# A nanobody against a DUF6795 protein, side chain by side chain

Let us begin with the surface that the nanobody covered. Our target, a DUF6795 domain-containing protein from Pseudomonadaceae, offered a patch of strands, loops and a little helix, where valines and phenylalanines lay among histidines and charged side chains.

Here is the target: MNRKSIFCCALLLTGLLTQGYAMAFSKTLYLFSEVEGTVLLDGKPVQGVEIEQEYHWHWKNEHRKNTVQSDAQGRFHLPAVTAKSLTAGFMPHEPVIGQRLTLRYQGKDHKGWVFTKHNYDDLGEVKNRPLKFVCELNSEPVAHPETETFGICVIQ

And the starting nanobody: EVQLVESGGGVVQPGGSLRLSCAASGFIFGWSVMSWVRQAPGKGPEWVSSINWDEDIILYADSVKGRFTISRDNSKNTLYLQMNSLRPEDTALYYCARDAFFGRRLRFSVSSQGTLVTVSS

Every structure and every effect on binding came from computation, not experiment. Each variant was built on the best design so far, which I will call the reference, and compared with it. Replacements were always in the binder, and numbering is sequential along each chain, without an antibody scheme.

## The contacts around target E94 and R100

We start with I28L+R98I. In the binder's first loop, I28 rested against target H58 and V96 and hydrogen-bonded through its backbone to target E94. R98, at the base of the third loop, formed a salt bridge with that same glutamate. Probably, by the prediction, this pair left the binder holding the target less tightly. No reliable pose emerged, so the loss of the charge pair is only a plausible cause.

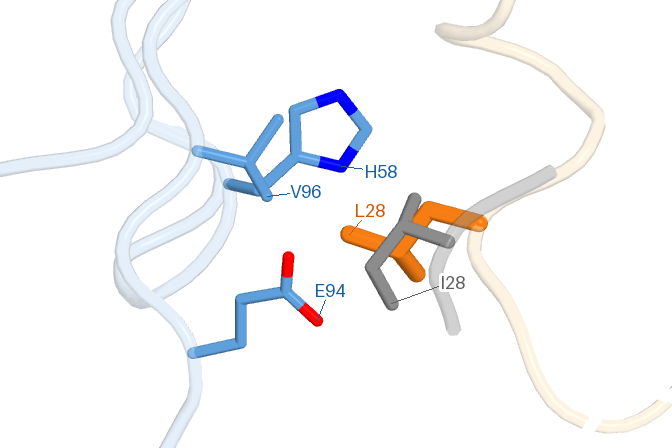
I28L beside target H58, E94 and V96, with the old side chain gray, the new one orange and the target's residues blue. Here and below, any dashes link polar atoms that lie close in one sampled model; the discussion ignores those that don't recur across predictions.

Next came W53F+R98N. W53, in the second loop, lay on target V114 and F115, while R98 paired with target E94. This variant was predicted to bind worse. The binder shifted, with F53 against target R100 and V114 and N98 lacking a stable partner, and binder D56 lost its bridge to R100. Both variants lacking R98 had now suffered, suggesting that its charge helped here, though neither isolated it.

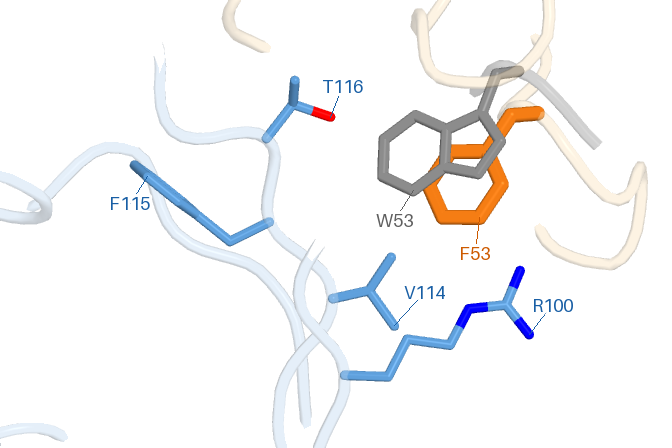
W53F with target R100, V114, F115 and T116.

I28L+D56Q changed the isoleucine on target H58 and V96 together with an aspartate that bridged to target R100 and K111. In summary, the prediction was a large setback. The binder could not be placed with confidence. I would suspect the missing charge, since glutamine cannot form salt bridges, but the leucine may have contributed.

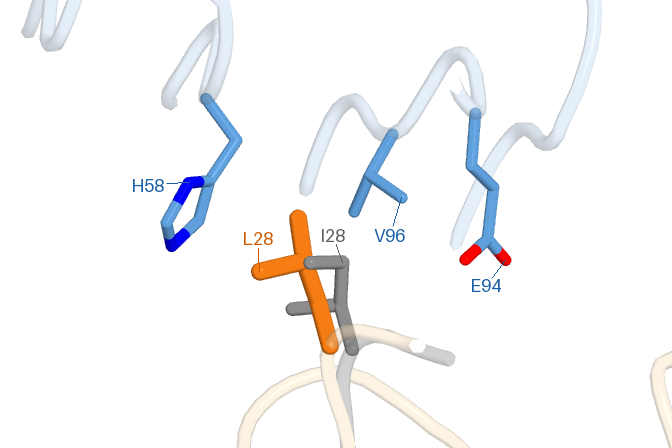
I28L with target H58, E94 and V96.

In W31N+D56L, the first loop gave up a tryptophan that touched target H56, V96 and G98 and made a backbone hydrogen bond to T116. D56, the partner of target R100 and K111, became hydrophobic. The expected result was a far looser hold on the target. There was no trustworthy pose, but losing both a broad ring and a complementary charge could account for it.

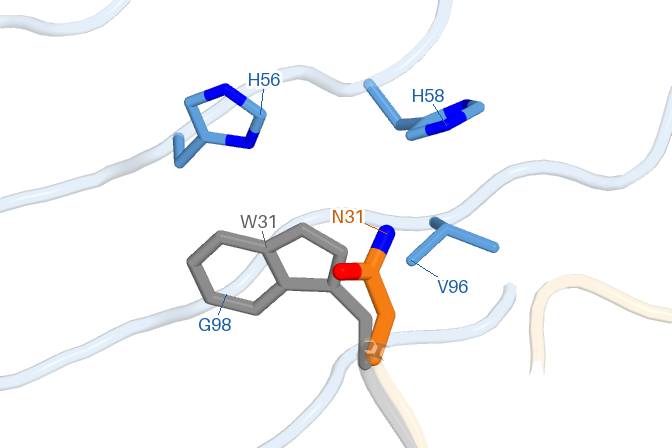
W31N, with the variant laid onto the earlier design's pose, near target H56, H58, V96 and G98.

## The strand surface at target V114, F115 and F150

Now consider I57Q+D99E. I57 nestled against target K111, V114 and F150. D99 hydrogen-bonded to target H118 and sat close to the like charge of E94. The variant bound far worse in the computation and yielded no dependable pose. A polar amide may have suited that largely hydrophobic spot poorly, and a longer acid may have disturbed the bond to H118.

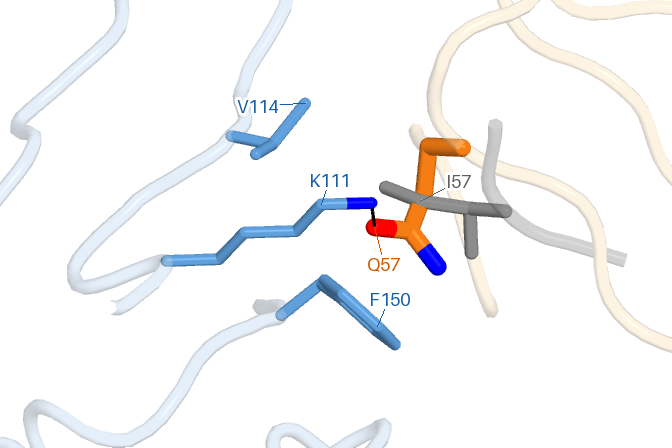
I57Q among target K111, V114 and F150.

W53M+I57E replaced both the ring on target V114 and F115 and the isoleucine on target K111, V114 and F150. The computed verdict was a large setback, with the binder's placement uncertain. You might have expected glutamate to welcome the nearby lysine, but both polar replacements of I57 accompanied steep losses, hinting that hydrophobic packing mattered more.

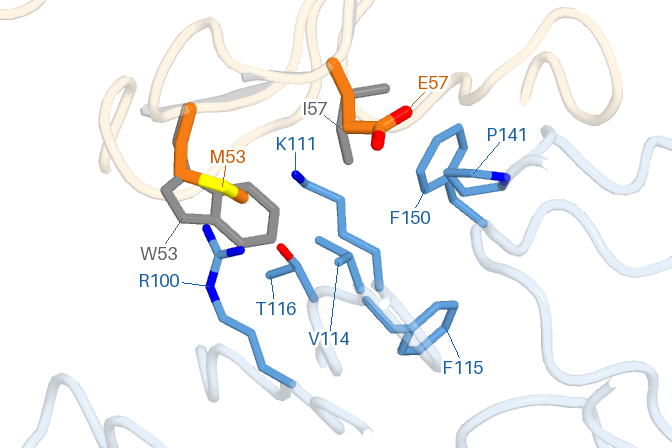
W53M+I57E, with the variant laid onto the earlier design's pose, near target residues including K111, V114, F115 and F150.

F27H+W53K altered a phenylalanine that only grazed target E94 and the tryptophan on target V114 and F115. Probably, as modelled, the binder held on about as tightly, so the starting design remained the reference. Neither new residue kept a steady contact. The pose moved, and in the third loop F101 went from target F150 to P145 and E148, while F102 went from P145 to F150. Apparently the tryptophan was dispensable when the binder could settle another way.

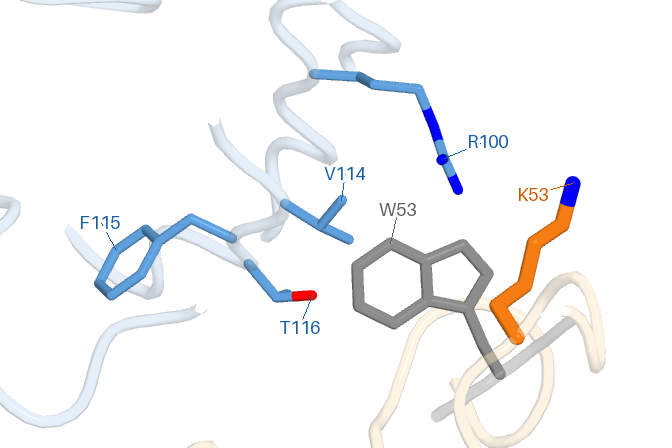
W53K with target R100, V114, F115 and T116.

W53D+F101N exchanged that same tryptophan along with the phenylalanine lying on target F150. This variant was predicted to bind better, and it became the reference. In a shifted pose, D53 had no lasting contact, but N101 fitted against target F115, T116 and E148 and hydrogen-bonded to the T116 backbone. Binder F102 took over target F150, and W31 moved from target H56 to H58. I28 lost H58, and D99 lost its bond to target H118. A small amide suits an exposed strand backbone, which may explain the gain, although the replacements came together.

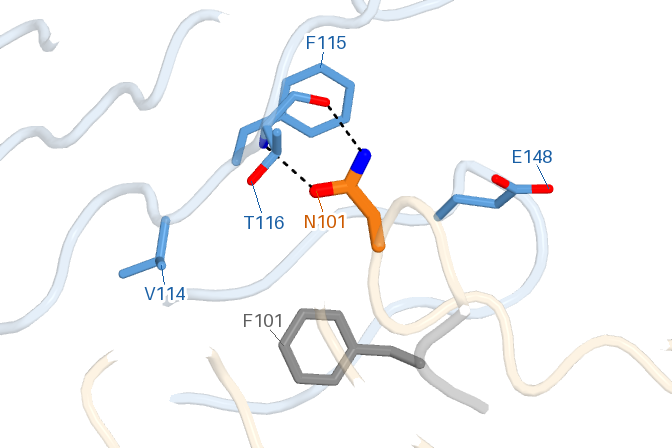
F101N, with the old binder laid onto the new pose, beside target V114, F115, T116 and E148.

## The loops facing target H58, T116 and R100

On that background came W31T+N101L. W31 had covered target H58 and V96, hydrogen-bonding to the histidine, and N101 had bonded to target T116. The predicted outcome, in short, was a large setback. T31 kept only V96, while L101 lay over target A143, P145, E148 and T149. The binder shifted and R98 parted from target E94. Leucine's side chain cannot hydrogen-bond, and its new packing apparently did not repay the combined losses.

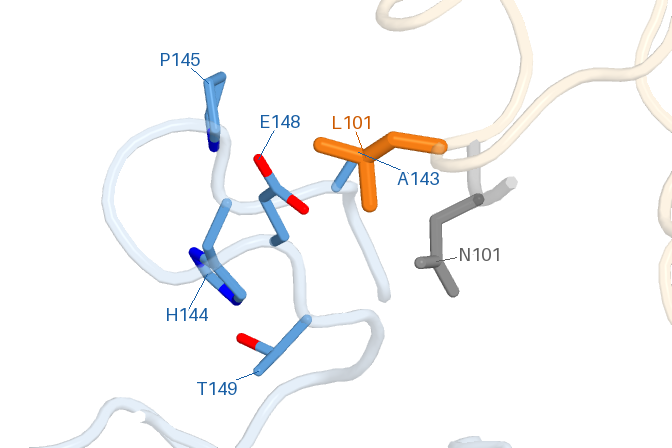
N101L, with the old binder laid onto the new pose, near target A143, H144, P145, E148 and T149.

D54M+N101L put hydrophobic side chains in place of an aspartate paired with target R100 and the asparagine bonded to target T116. In all likelihood this weakened the modelled binding greatly. No convincing pose was found, though neither new side chain could have reproduced the polar interaction it replaced.

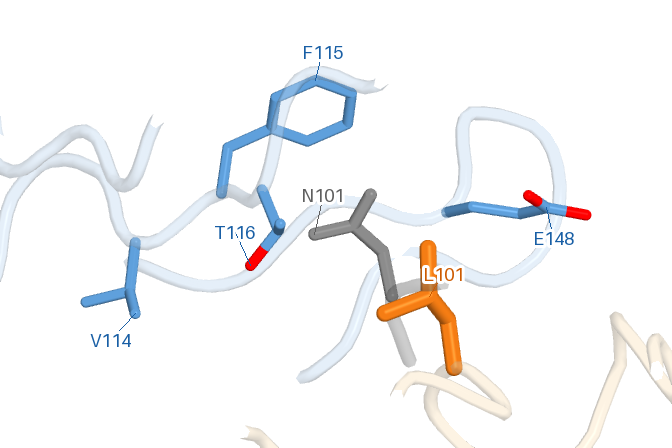
N101L with target V114, F115, T116 and E148.

D54L+L59V changed the partner of target R100 and shortened a leucine that just brushed target A143 and F150. The variant was computed to bind far worse, and its pose was unresolved. Since L59 had touched so little, the missing acid at 54 was the likelier cause.

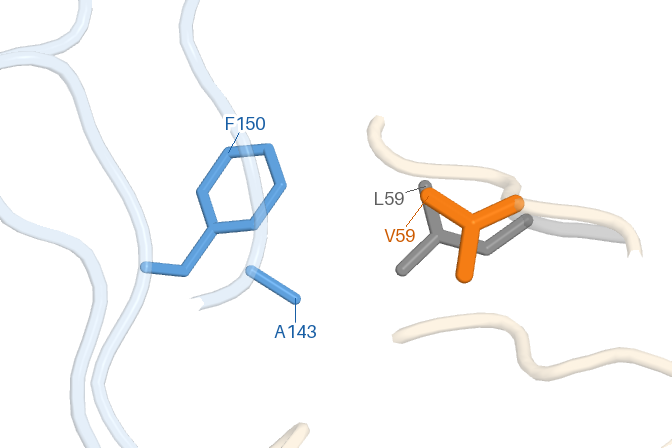
L59V beside target A143 and F150.

Then came W31G+D54E, which removed the side chain on target H58 and V96 and lengthened the acid facing target R100. The summary here was a predicted improvement, and both replacements entered the reference. E54 kept the salt bridge, and G31 only skimmed the surface. Binder I28 recovered its packing on H58 and V96 and its backbone bond to target E94, while N101 lost its packing on target T116. Perhaps glycine let the first loop settle in a way that asparagine and threonine had not, but each came with a different second replacement.

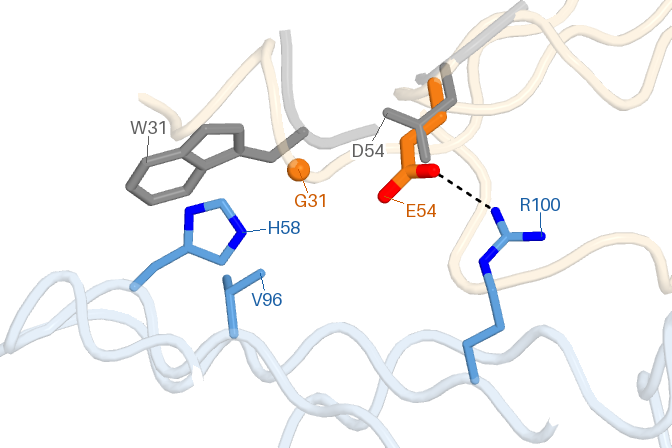
W31G+D54E with target H58, V96 and R100.

G30S+N52D involved light contacts, those of G30 with target H58 and of N52 with target R100 and V114. Probably, the computation said, the binder now held less tightly. S30 remained marginal, whereas binder D52 and D53 both bridged to R100, and D56 stopped packing against target K111. Crowding acids around one arginine may have cost more than the new bridges returned.

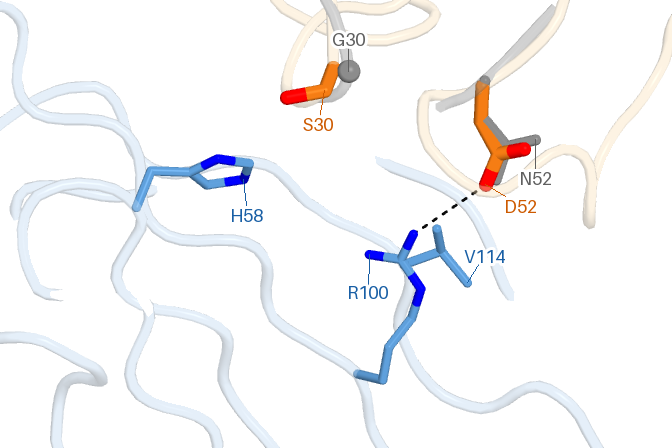
G30S+N52D with target H58, R100 and V114.

A100G+N101P changed neighbors in the third loop. The backbone of A100 had bonded to target H118, and N101 had touched target F115 and E148 while bonding to T116. This variant was expected to bind worse. The pose shifted, G100 had no steady partner, P101 scarcely reached target A143 and E148, and I28 lost its bond to target E94. Proline, like leucine, lacks the side-chain amide, and both replacements may also have reshaped the loop.

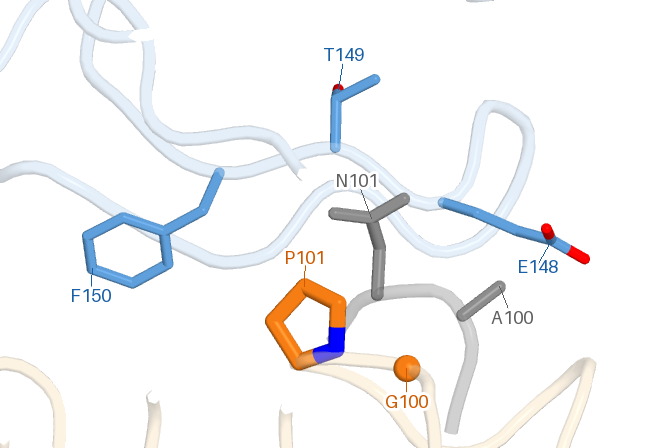
A100G+N101P, with the old binder laid onto the new pose, near target E148, T149 and F150.

## The first loop beside target E94 and H118

I28W+E54D enlarged the residue on target H58 and V96 and shortened the acid paired with target R100. In sum, a large setback was predicted. W28 still touched H58 and V96 but lacked the backbone bond to target E94. D54 kept its bridge, while I57 lost target K111. The bulky ring may have displaced the first loop, though these modest changes hardly explain so large a drop.

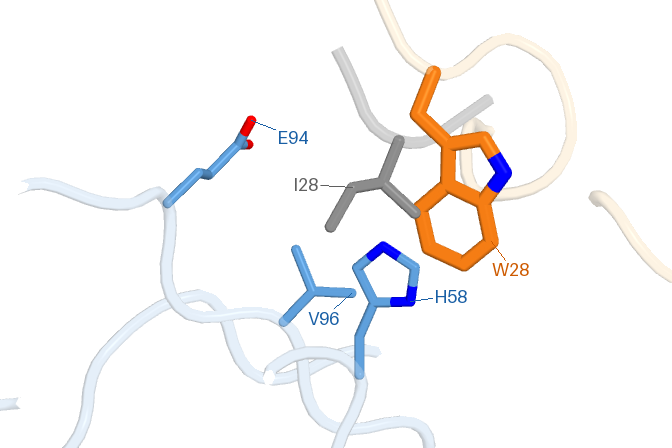
I28W with target H58, E94 and V96.

S32Y+N52D replaced a serine with no regular target contact and the asparagine at the fringe of target R100 and V114. Predicted binding probably stayed about as tight, and the reference was kept. Y32 lay against target E94 and H118 and hydrogen-bonded to E94, which lost its bridge to binder R98. The G31 backbone bonded to H118. Binder D52 and D53 again gathered at R100 as D56 lost its packing on target K111, so a gain in one loop may have offset a cost in the other.

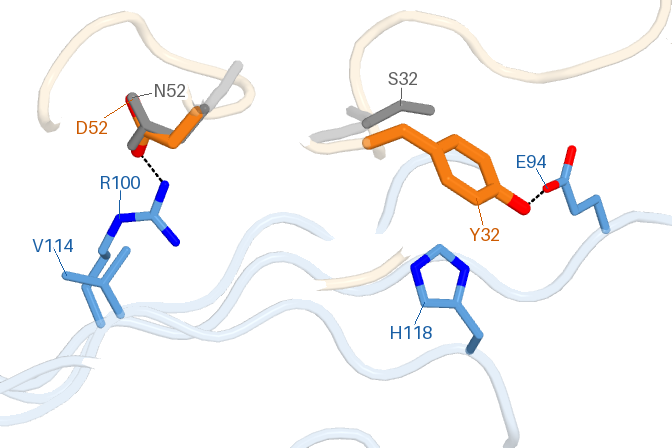
S32Y+N52D with target E94, R100, V114 and H118.

S32Y+F108Y placed tyrosines at positions in the first and third loops that had no steady contact with the target. This variant was predicted to bind better and became the reference. Y32 again engaged target E94 and H118, G31 bonded to H118, and I28 gained packing on E94. In exchange, R98 lost its bridge to E94, A100 its bond to H118, and N101 its contact with target E148. Y108 found no consistent partner, so the contacts point to Y32, although it was never tried alone.

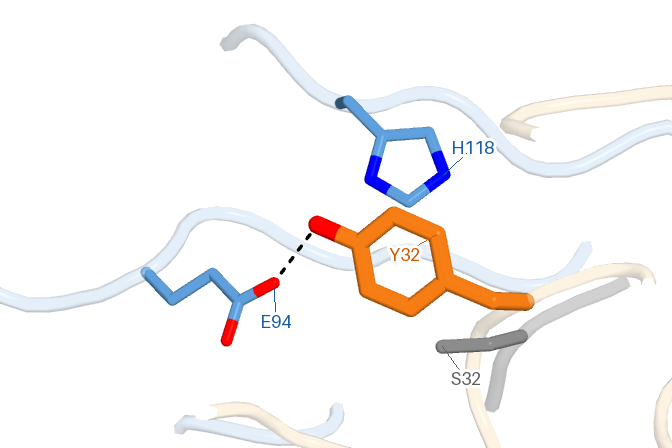
S32Y beside target E94 and H118.

## The whole interface

That variant was the best overall. It carried W31G+S32Y+W53D+D54E+F101N+F108Y, had a confidently modelled interface, and was predicted to bind far better than the starting nanobody.

Here is its sequence: EVQLVESGGGVVQPGGSLRLSCAASGFIFGGYVMSWVRQAPGKGPEWVSSINDEEDIILYADSVKGRFTISRDNSKNTLYLQMNSLRPEDTALYYCARDANFGRRLRYSVSSQGTLVTVSS

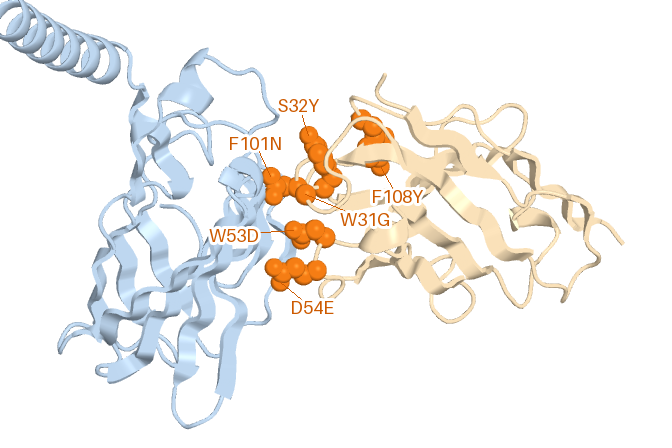
The whole final complex, with the target pale blue, the binder pale orange and the side chains that differ from the start as orange spheres.

So what did this target want from a binder? In the first loop, the predictions favored isoleucine at 28 against target H58, E94 and V96, glycine at 31 with its backbone at target H118, and tyrosine at 32 to pack and hydrogen-bond at E94. In the second, they favored acids at 54 and 56 facing the target's R100 and K111 patch, with a hydrophobic residue at 57 over target V114 and F150. In the third, they favored alanine at 100 against target H118, a small amide at 101 for the backbone of target T116, and an aromatic ring at 102 on target F150.

The tryptophans at 31 and 53 were dispensable, as was the R98 salt bridge once Y32 met the glutamate. The predictions went against designs with uncharged residues at 54 or 56, polar ones at 57, leucine or tryptophan at 28, or leucine or proline at 101, and gave no support to an extra acid at 52. Because the replacements always came in pairs, treat each of these preferences as an inference.